# Changes to an antibody Fv against ribosome hibernation promoting factor

The target is ribosome hibernation promoting factor from Gammaproteobacteria.

Target sequence: MQISVSGHHVQVTEAIEQYIHKKLGRLEKHFQPILSSQVVLTVDRNRQKAESTIHISGVEVFAEAESDNLYASIDKMSKKLDRKIIELKRKWVSKRHQGRQHNSE

Starting Fv, with VH and VL each numbered sequentially: VH: QVQLVQSGAEVKKPGASVKVSCKGSGYTFTEYSMHWVRQAPGQRLEWIGEIFPTRGFARYNQKFKGRVTLTVDISASTAYMELSSLRSEDTAVYYCARFDTDLFAMDIWGQGTLVTVSS VL: DVVMTQSPLSLPVTPGEPASISCRSSQSLEGFLGLIFLNWYLQKPGQSPQLLIYGADNLASGVPDRFSGSGSGTDFTLKISRVEAEDVGVYYCMQLFGYPFTFGQGTKVEIK

Folding the sequences together gives this model.
Amino acid sequence: MQISVSGHHVQVTEAIEQYIHKKLGRLEKHFQPILSSQVVLTVDRNRQKAESTIHISGVEVFAEAESDNLYASIDKMSKKLDRKIIELKRKWVSKRHQGRQHNSE
Amino acid sequence: QVQLVQSGAEVKKPGASVKVSCKGSGYTFTEYSMHWVRQAPGQRLEWIGEIFPTRGFARYNQKFKGRVTLTVDISASTAYMELSSLRSEDTAVYYCARFDTDLFAMDIWGQGTLVTVSS
Amino acid sequence: DVVMTQSPLSLPVTPGEPASISCRSSQSLEGFLGLIFLNWYLQKPGQSPQLLIYGADNLASGVPDRFSGSGSGTDFTLKISRVEAEDVGVYYCMQLFGYPFTFGQGTKVEIK
Repeated sequence: MQISVSGHHVQVTEAIEQYIHKKLGRLEKHFQPILSSQVVLTVDRNRQKAESTIHISGVEVFAEAESDNLYASIDKMSKKLDRKIIELKRKWVSKRHQGRQHNSE
Repeated sequence: QVQLVQSGAEVKKPGASVKVSCKGSGYTFTEYSMHWVRQAPGQRLEWIGEIFPTRGFARYNQKFKGRVTLTVDISASTAYMELSSLRSEDTAVYYCARFDTDLFAMDIWGQGTLVTVSS
Repeated sequence: DVVMTQSPLSLPVTPGEPASISCRSSQSLEGFLGLIFLNWYLQKPGQSPQLLIYGADNLASGVPDRFSGSGSGTDFTLKISRVEAEDVGVYYCMQLFGYPFTFGQGTKVEIK
């Protein structure tokens, strides 16, 4: 997975970038293929927002989270992505012969 | 009825640009990505790129780096492909295709737009 | 880029007989839970491509059941149990496991 990180009114430090790679890298280990992710961090007065757009072979999955702590926002955003990807996988499995056989157990 | 209707054939000179339109109807335009595929005479299908209408994010085959721009007009349910600095090898039929996320497939295709590049 | 290789490139057939088309990818197209990122398209003469098979072995809506797909990993097959005159055209496999999405060379099916 290619991950790009950009910031609006916040400098993207090595620590922030490593944290994002750690959180999104866990998704890649469990969900293939994830082809790319674009992460946008925004700090605006007392709001700290994390957004991510993930691409899975012609499919776009978006999540965002906002709090007073940027690392907490990244965590919440990552968990929302995980739930959305799991939901999509359930839909995909239900529409395929392999998935229907797999699901009926 | 789900349909993609493309603009008519174009004849262009080398160095010009072309903009092909693709109007979707019979479905919720923002729920599907739009893909562009071309086919030069006697050649295989070639993926150009994709655009996701909701956020306007586009991704391109690196082969077309810097020459192709994909856009959408959500209010018109229309996707556009612009190809610049045209060359004779860009002569092809250009297709738009809707991508169904449940199938993981381009399920509905436009009728194609012939673009001819000649001196 | 993932290279898609079809065989044969030309397939003359007699109506009523079976036909088989092979597609091989330069890397596995299998994702999580055995999801397979391989589709088959038919382009009839003078027409746009139409989806036949998605996810290696699932028939698209309106496709006759004489068509079937199989395979896993890097090796995939499209079969027509009894070829009809309307089945002539060029068959393409397509991978969507990685960018850029790529097609095979095509297999031209024609009546002998």

All structures and binding effects described here are predicted; none are measured.

## Valine in place of VL Gly98

True or false: this variant and the starting design, the first incumbent, are predicted to bind about equally? False; the variant is predicted to bind worse.

Glycine in CDR-L3 only grazes target Leu35, and valine finds no lasting contact. Elsewhere, new contacts form while VH Asp102 and Leu103 lose backbone hydrogen bonds to target Arg96. A branched residue may strain the loop, but the cause is uncertain. Glycine stays.

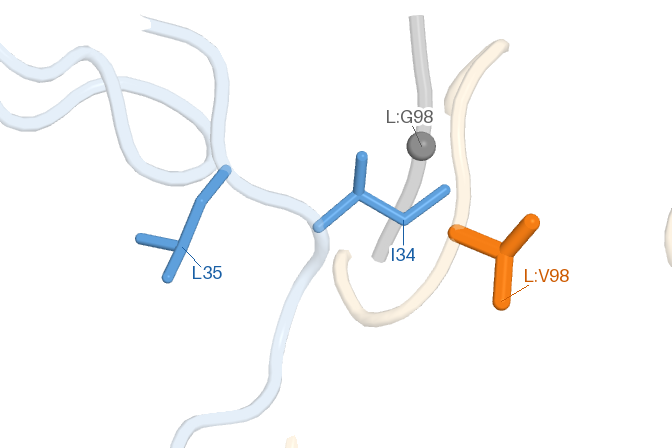
Valine (orange) in place of VL Gly98 (gray), with target Ile34 and Leu35 (blue). Throughout, dashed lines are the polar contacts of just the one model drawn; a bond that most other predictions lack is treated as absent in the text.

## Serine in place of VL Asn58

Is this change expected to increase affinity? No; little difference is expected, and the incumbent stands.

Asparagine in CDR-L2 rests against target Arg96 and hydrogen-bonds to the His97 backbone. Serine meets target Gly99 instead, and the pose shifts. New salt bridges from VL Asp57 to target Arg96 and Arg100 may offset the losses, which again include the CDR-H3 backbone bonds to Arg96.

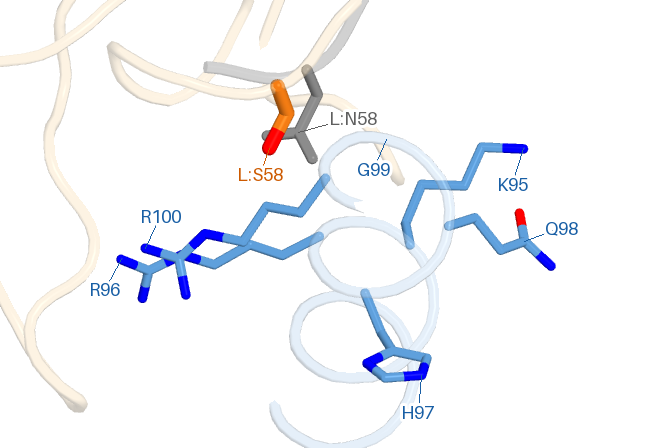
Serine in place of VL Asn58, with target Lys95 through Arg100.

## Leucine in place of VH Phe52

Which way, if any, does predicted binding move? Sharply downward, so phenylalanine stays.

The CDR-H2 ring lies across target His55, Gly58, Val59 and Glu60. With leucine, the Fv cannot be placed reliably. Since leucine is also hydrophobic, the ring's broad, flat shape probably matters.

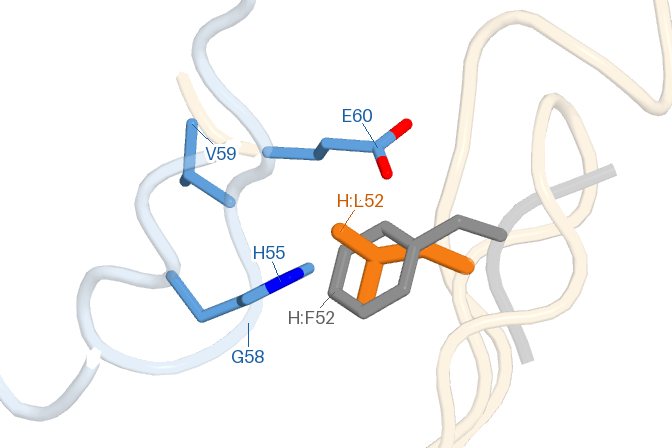
Leucine in place of VH Phe52, with target His55, Gly58, Val59 and Glu60.

## Serine in place of VL Asp57

True or false: this variant and the incumbent have about equal predicted affinity? True, and the incumbent remains.

Aspartate hydrogen-bonds to target Gln98, whereas serine has no stable partner. VL Asn58 also loses its bond to target His97, while VH Asp102 gains a salt bridge to target Lys95. The Gln98 bond appears dispensable.

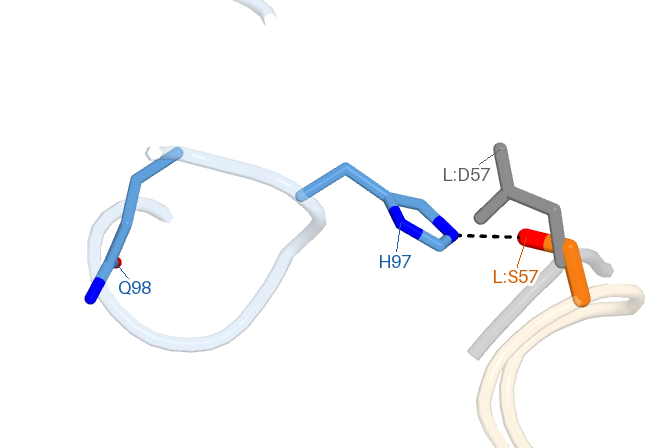
Serine in place of VL Asp57, with target His97 and Gln98.

## Glutamine in place of VL Asp57

Is glutamine expected to increase affinity? No; it is expected to stay about level, so aspartate is retained.

The longer, neutral side chain merely brushes target Arg100, and the bonds to target Gln98 and His97 again disappear. Both replacements suggest that a negative charge adds little here.

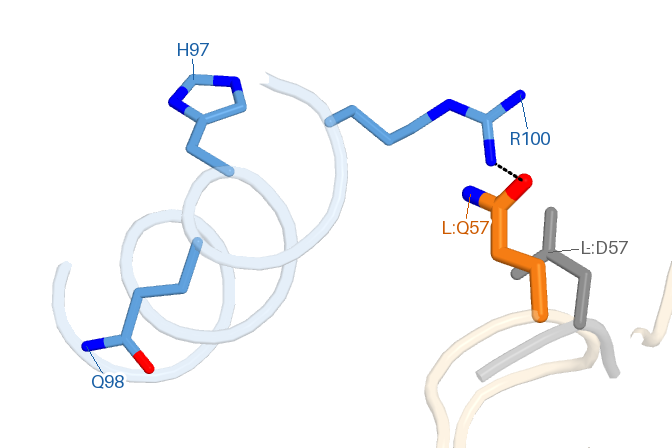
Glutamine in place of VL Asp57, with target His97, Gln98 and Arg100.

## Asparagine in place of VH Phe52

In which direction, if any, does computed binding shift? Steeply downward, and the change is dropped.

No dependable pose emerges. A small polar amide presumably cannot cover target His55 and Gly58 through Glu60 as the ring does, which agrees with the leucine result.

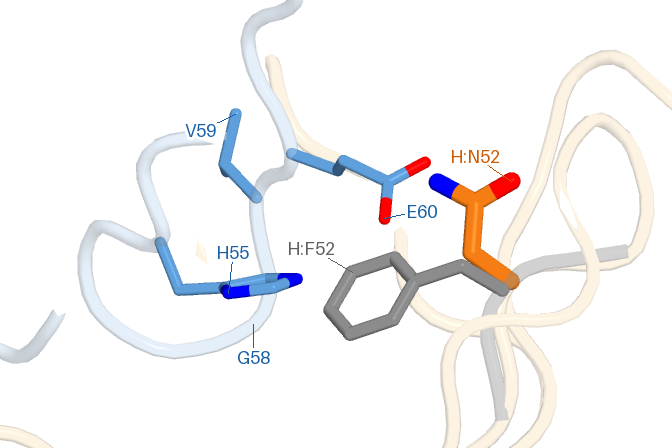
Asparagine in place of VH Phe52, overlaid on the incumbent's pose, with target His55 and Gly58 through Glu60.

## Glutamine in place of VL Phe101

True or false: this variant is predicted to bind about as well as the incumbent? True; the incumbent holds.

Both side chains sit against target Ser57, and glutamine adds a hydrogen bond to it. However, VL Leu96 loses its backbone bond to that serine, and VL Phe37 trades it for target Trp92. Gains and losses plausibly cancel.

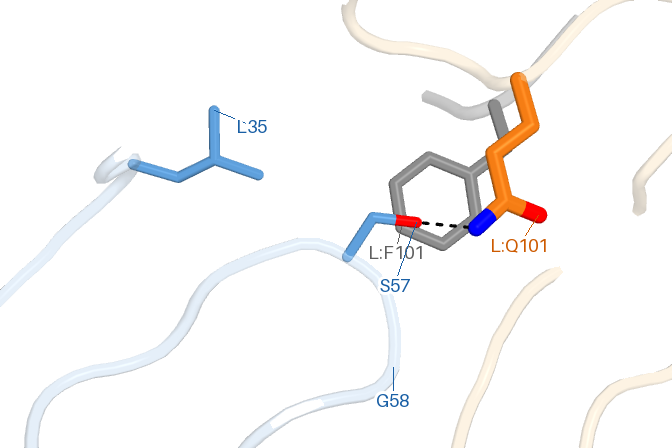
Glutamine in place of VL Phe101, with target Leu35, Ser57 and Gly58.

## Arginine in place of VL Asn58 and lysine in place of VL Leu96

Is this pair expected to increase affinity? No; about the same affinity is expected, and neither change is kept.

Arginine still lies against target Arg96, reaches Gly99, and bonds to the backbone of target Lys95 and Arg96 instead of His97. Lysine preserves leucine's packing and backbone bond with target Ser57. The CDR-H3 backbone bonds to target Arg96 vanish without a net penalty, suggesting that other contacts can substitute.

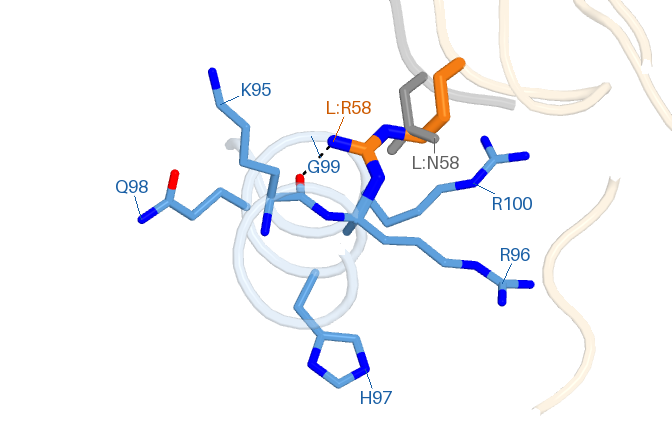
Arginine in place of VL Asn58, with target Lys95 through Arg100.

## Tryptophan in place of VH Arg55

Does predicted binding rise, fall or hold? It falls greatly, so arginine stays.

Arginine forms a salt bridge with target Glu60 and leans on Phe62. The tryptophan variant has no trustworthy pose. Lost charge pairing, the rigid ring's bulk or both could be responsible.

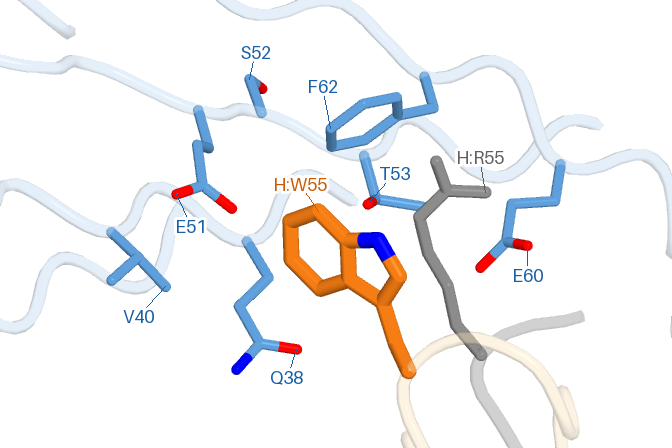
Tryptophan in place of VH Arg55, with target residues including Thr53, Glu60 and Phe62.

## Valine in place of VL Phe97

True or false: modelled binding is about equal for this variant and the incumbent? True, and phenylalanine is retained.

The ring rests on target Pro33, while the smaller valine only skims target Ser57. VL Phe32 loses its backbone bond to target Gln32, and VL Tyr99 gains a bond to the target Gly58 backbone. The contacts do not clearly explain why the losses cost so little.

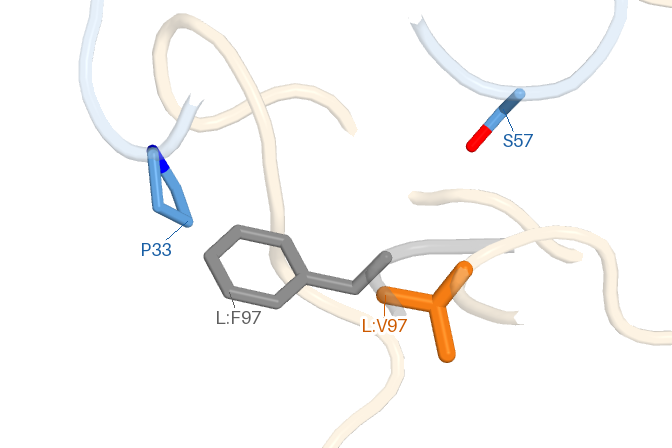
Valine in place of VL Phe97, with target Pro33 and Ser57.

## Tyrosine in place of VH Phe57

Is tyrosine expected to increase affinity? Yes, an increase is expected, and this variant becomes the incumbent.

Phenylalanine touches only target His55; tyrosine also reaches Gln38 and Thr53. Its hydroxyl probably suits these polar strand residues while the ring preserves the packing. Elsewhere, VH Arg59 gains a hydrogen bond to target Gln2, and VL Phe101 meets target Leu35.

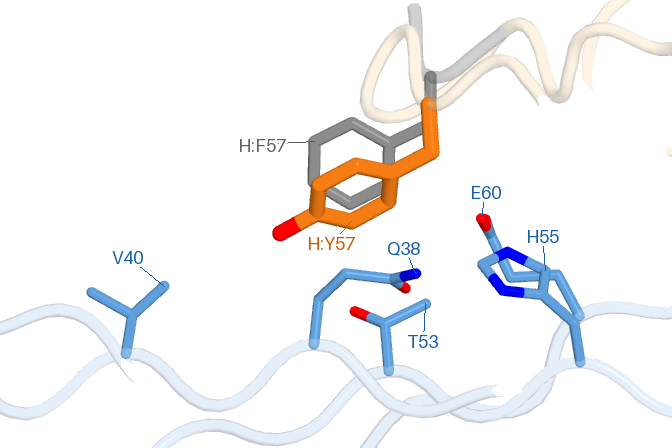
Tyrosine in place of VH Phe57, with target residues including Gln38, Thr53 and His55.

## Tyrosine in place of VH Ser33

Which way, if any, does modelled binding go? Far downward, so serine stays.

This CDR-H1 serine hydrogen-bonds to the backbone of target Gly58. With tyrosine, no convincing pose is found. Such a close approach to the target's main chain probably leaves no room for a ring.

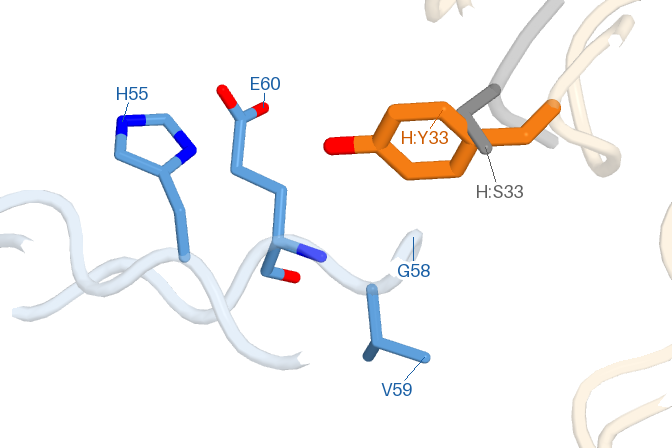
Tyrosine in place of VH Ser33, with target His55 and Gly58 through Glu60.

## Tyrosine in place of VH Thr101 and glutamine in place of VL Asn58

True or false: this variant and the incumbent are predicted to bind about equally? False; predicted binding improves, and both changes carry forward.

Tyrosine in CDR-H3 keeps threonine's contact with target Val59 and its backbone bond to Trp92, and extends to Glu60. Glutamine stays against target Arg96 and adds a hydrogen bond to its backbone. Longer reach may help at either site, but neither change is tested alone.

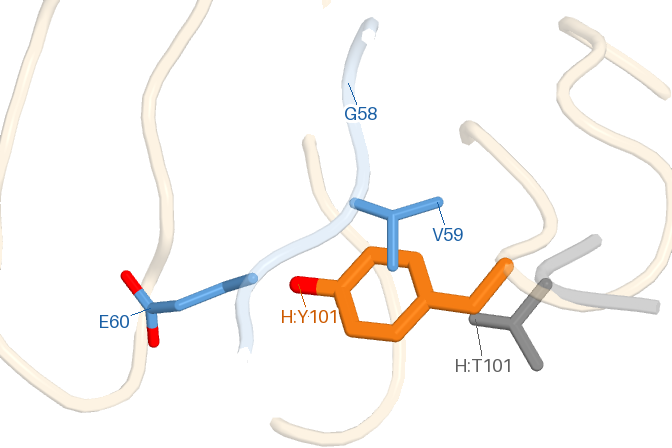
Tyrosine in place of VH Thr101, with target Gly58, Val59 and Glu60.

## Phenylalanine in place of VL Leu33

Is this change expected to increase affinity? Yes, a gain is expected, making this variant the incumbent.

Leucine in CDR-L1 contacts target Lys89 and Val93. Phenylalanine keeps Lys89, leaves Val93 and settles against target Phe31, Ile85 and Trp92. The larger ring likely fills this mostly hydrophobic patch better. VL Phe32 also gains contact with target Ile56, and VL Phe97 with target Gln32.

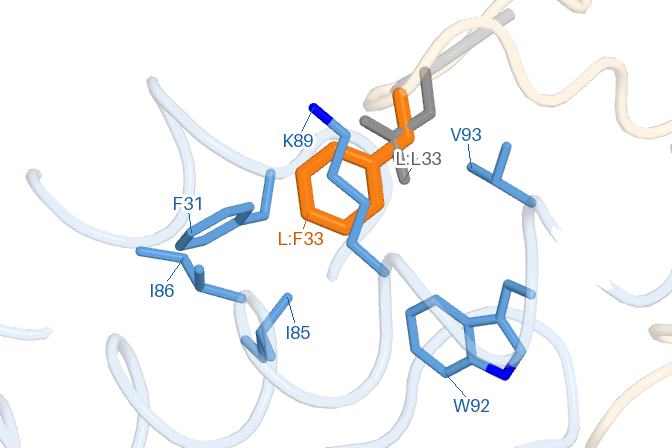
Phenylalanine in place of VL Leu33, with target residues including Phe31, Ile85, Lys89 and Trp92.

## Leucine in place of VL Phe97

In which direction, if any, does predicted binding move? Strongly downward; the incumbent stands.

Leucine keeps contact with target Pro33 but loses Gln32. Despite some gains elsewhere, VH Arg59, Tyr101 and Phe104 lose packing against target Ser36, Glu60 and Ile56, respectively. Because valine is tolerated in the starting design, the ring may matter more in the altered interface, or leucine's shape may fit particularly poorly.

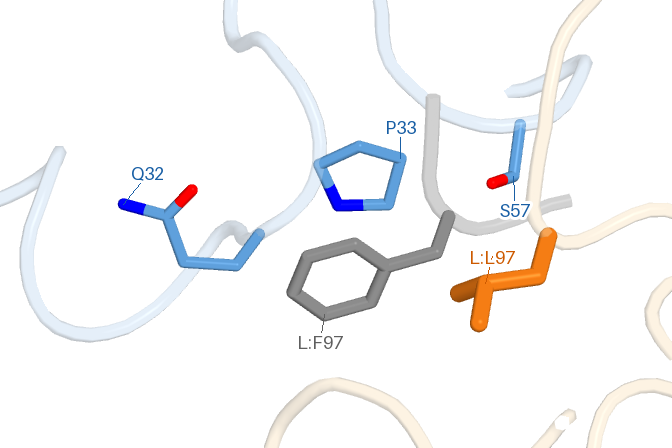
Leucine in place of VL Phe97, with target Gln32, Pro33 and Ser57.

## The resulting design

The best design overall carries VH Tyr57, VH Tyr101, VL Phe33 and VL Gln58. It is predicted to bind far better than the start, with a confidently modelled interface.

Final sequence: VH: QVQLVQSGAEVKKPGASVKVSCKGSGYTFTEYSMHWVRQAPGQRLEWIGEIFPTRGYARYNQKFKGRVTLTVDISASTAYMELSSLRSEDTAVYYCARFDYDLFAMDIWGQGTLVTVSS VL: DVVMTQSPLSLPVTPGEPASISCRSSQSLEGFFGLIFLNWYLQKPGQSPQLLIYGADQLASGVPDRFSGSGSGTDFTLKISRVEAEDVGVYYCMQLFGYPFTFGQGTKVEIK

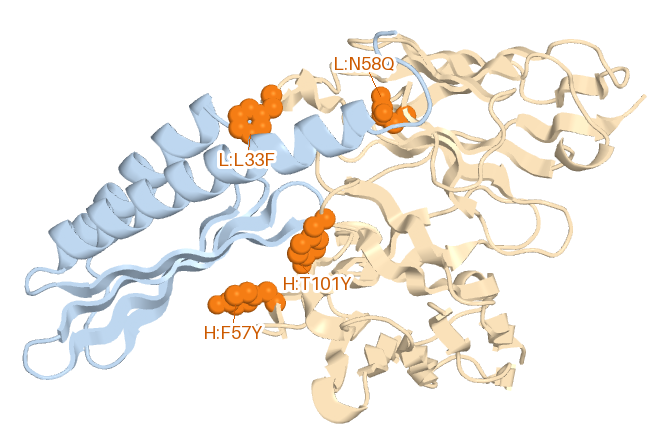
The final complex, with the target pale blue, the Fv pale orange and the changed side chains as orange spheres.

## What this target wants from a binder

Around target Ser57 and Gly58 and the adjoining strands, the predictions favor a small hydrogen-bonding residue at VH 33, an aromatic ring at VH 52, arginine at VH 55 facing target Glu60, and tyrosine at VH 57. VH Phe99 and Phe104 also pack here, though neither is varied.

Against the target's Phe31 to Pro33 loop and the helix bearing Trp92, they favor phenylalanine at VL 33 and, in the final setting, at VL 97. VH Tyr101 and VL Gln58 are favored as a pair.

They argue against bulk at VH 33, leucine or asparagine at VH 52, tryptophan at VH 55, valine at VL 98 and leucine at VL 97. Polar replacements at VL 57 and VL 101 make little difference. Every predicted gain includes an aromatic side chain that broadens an existing contact.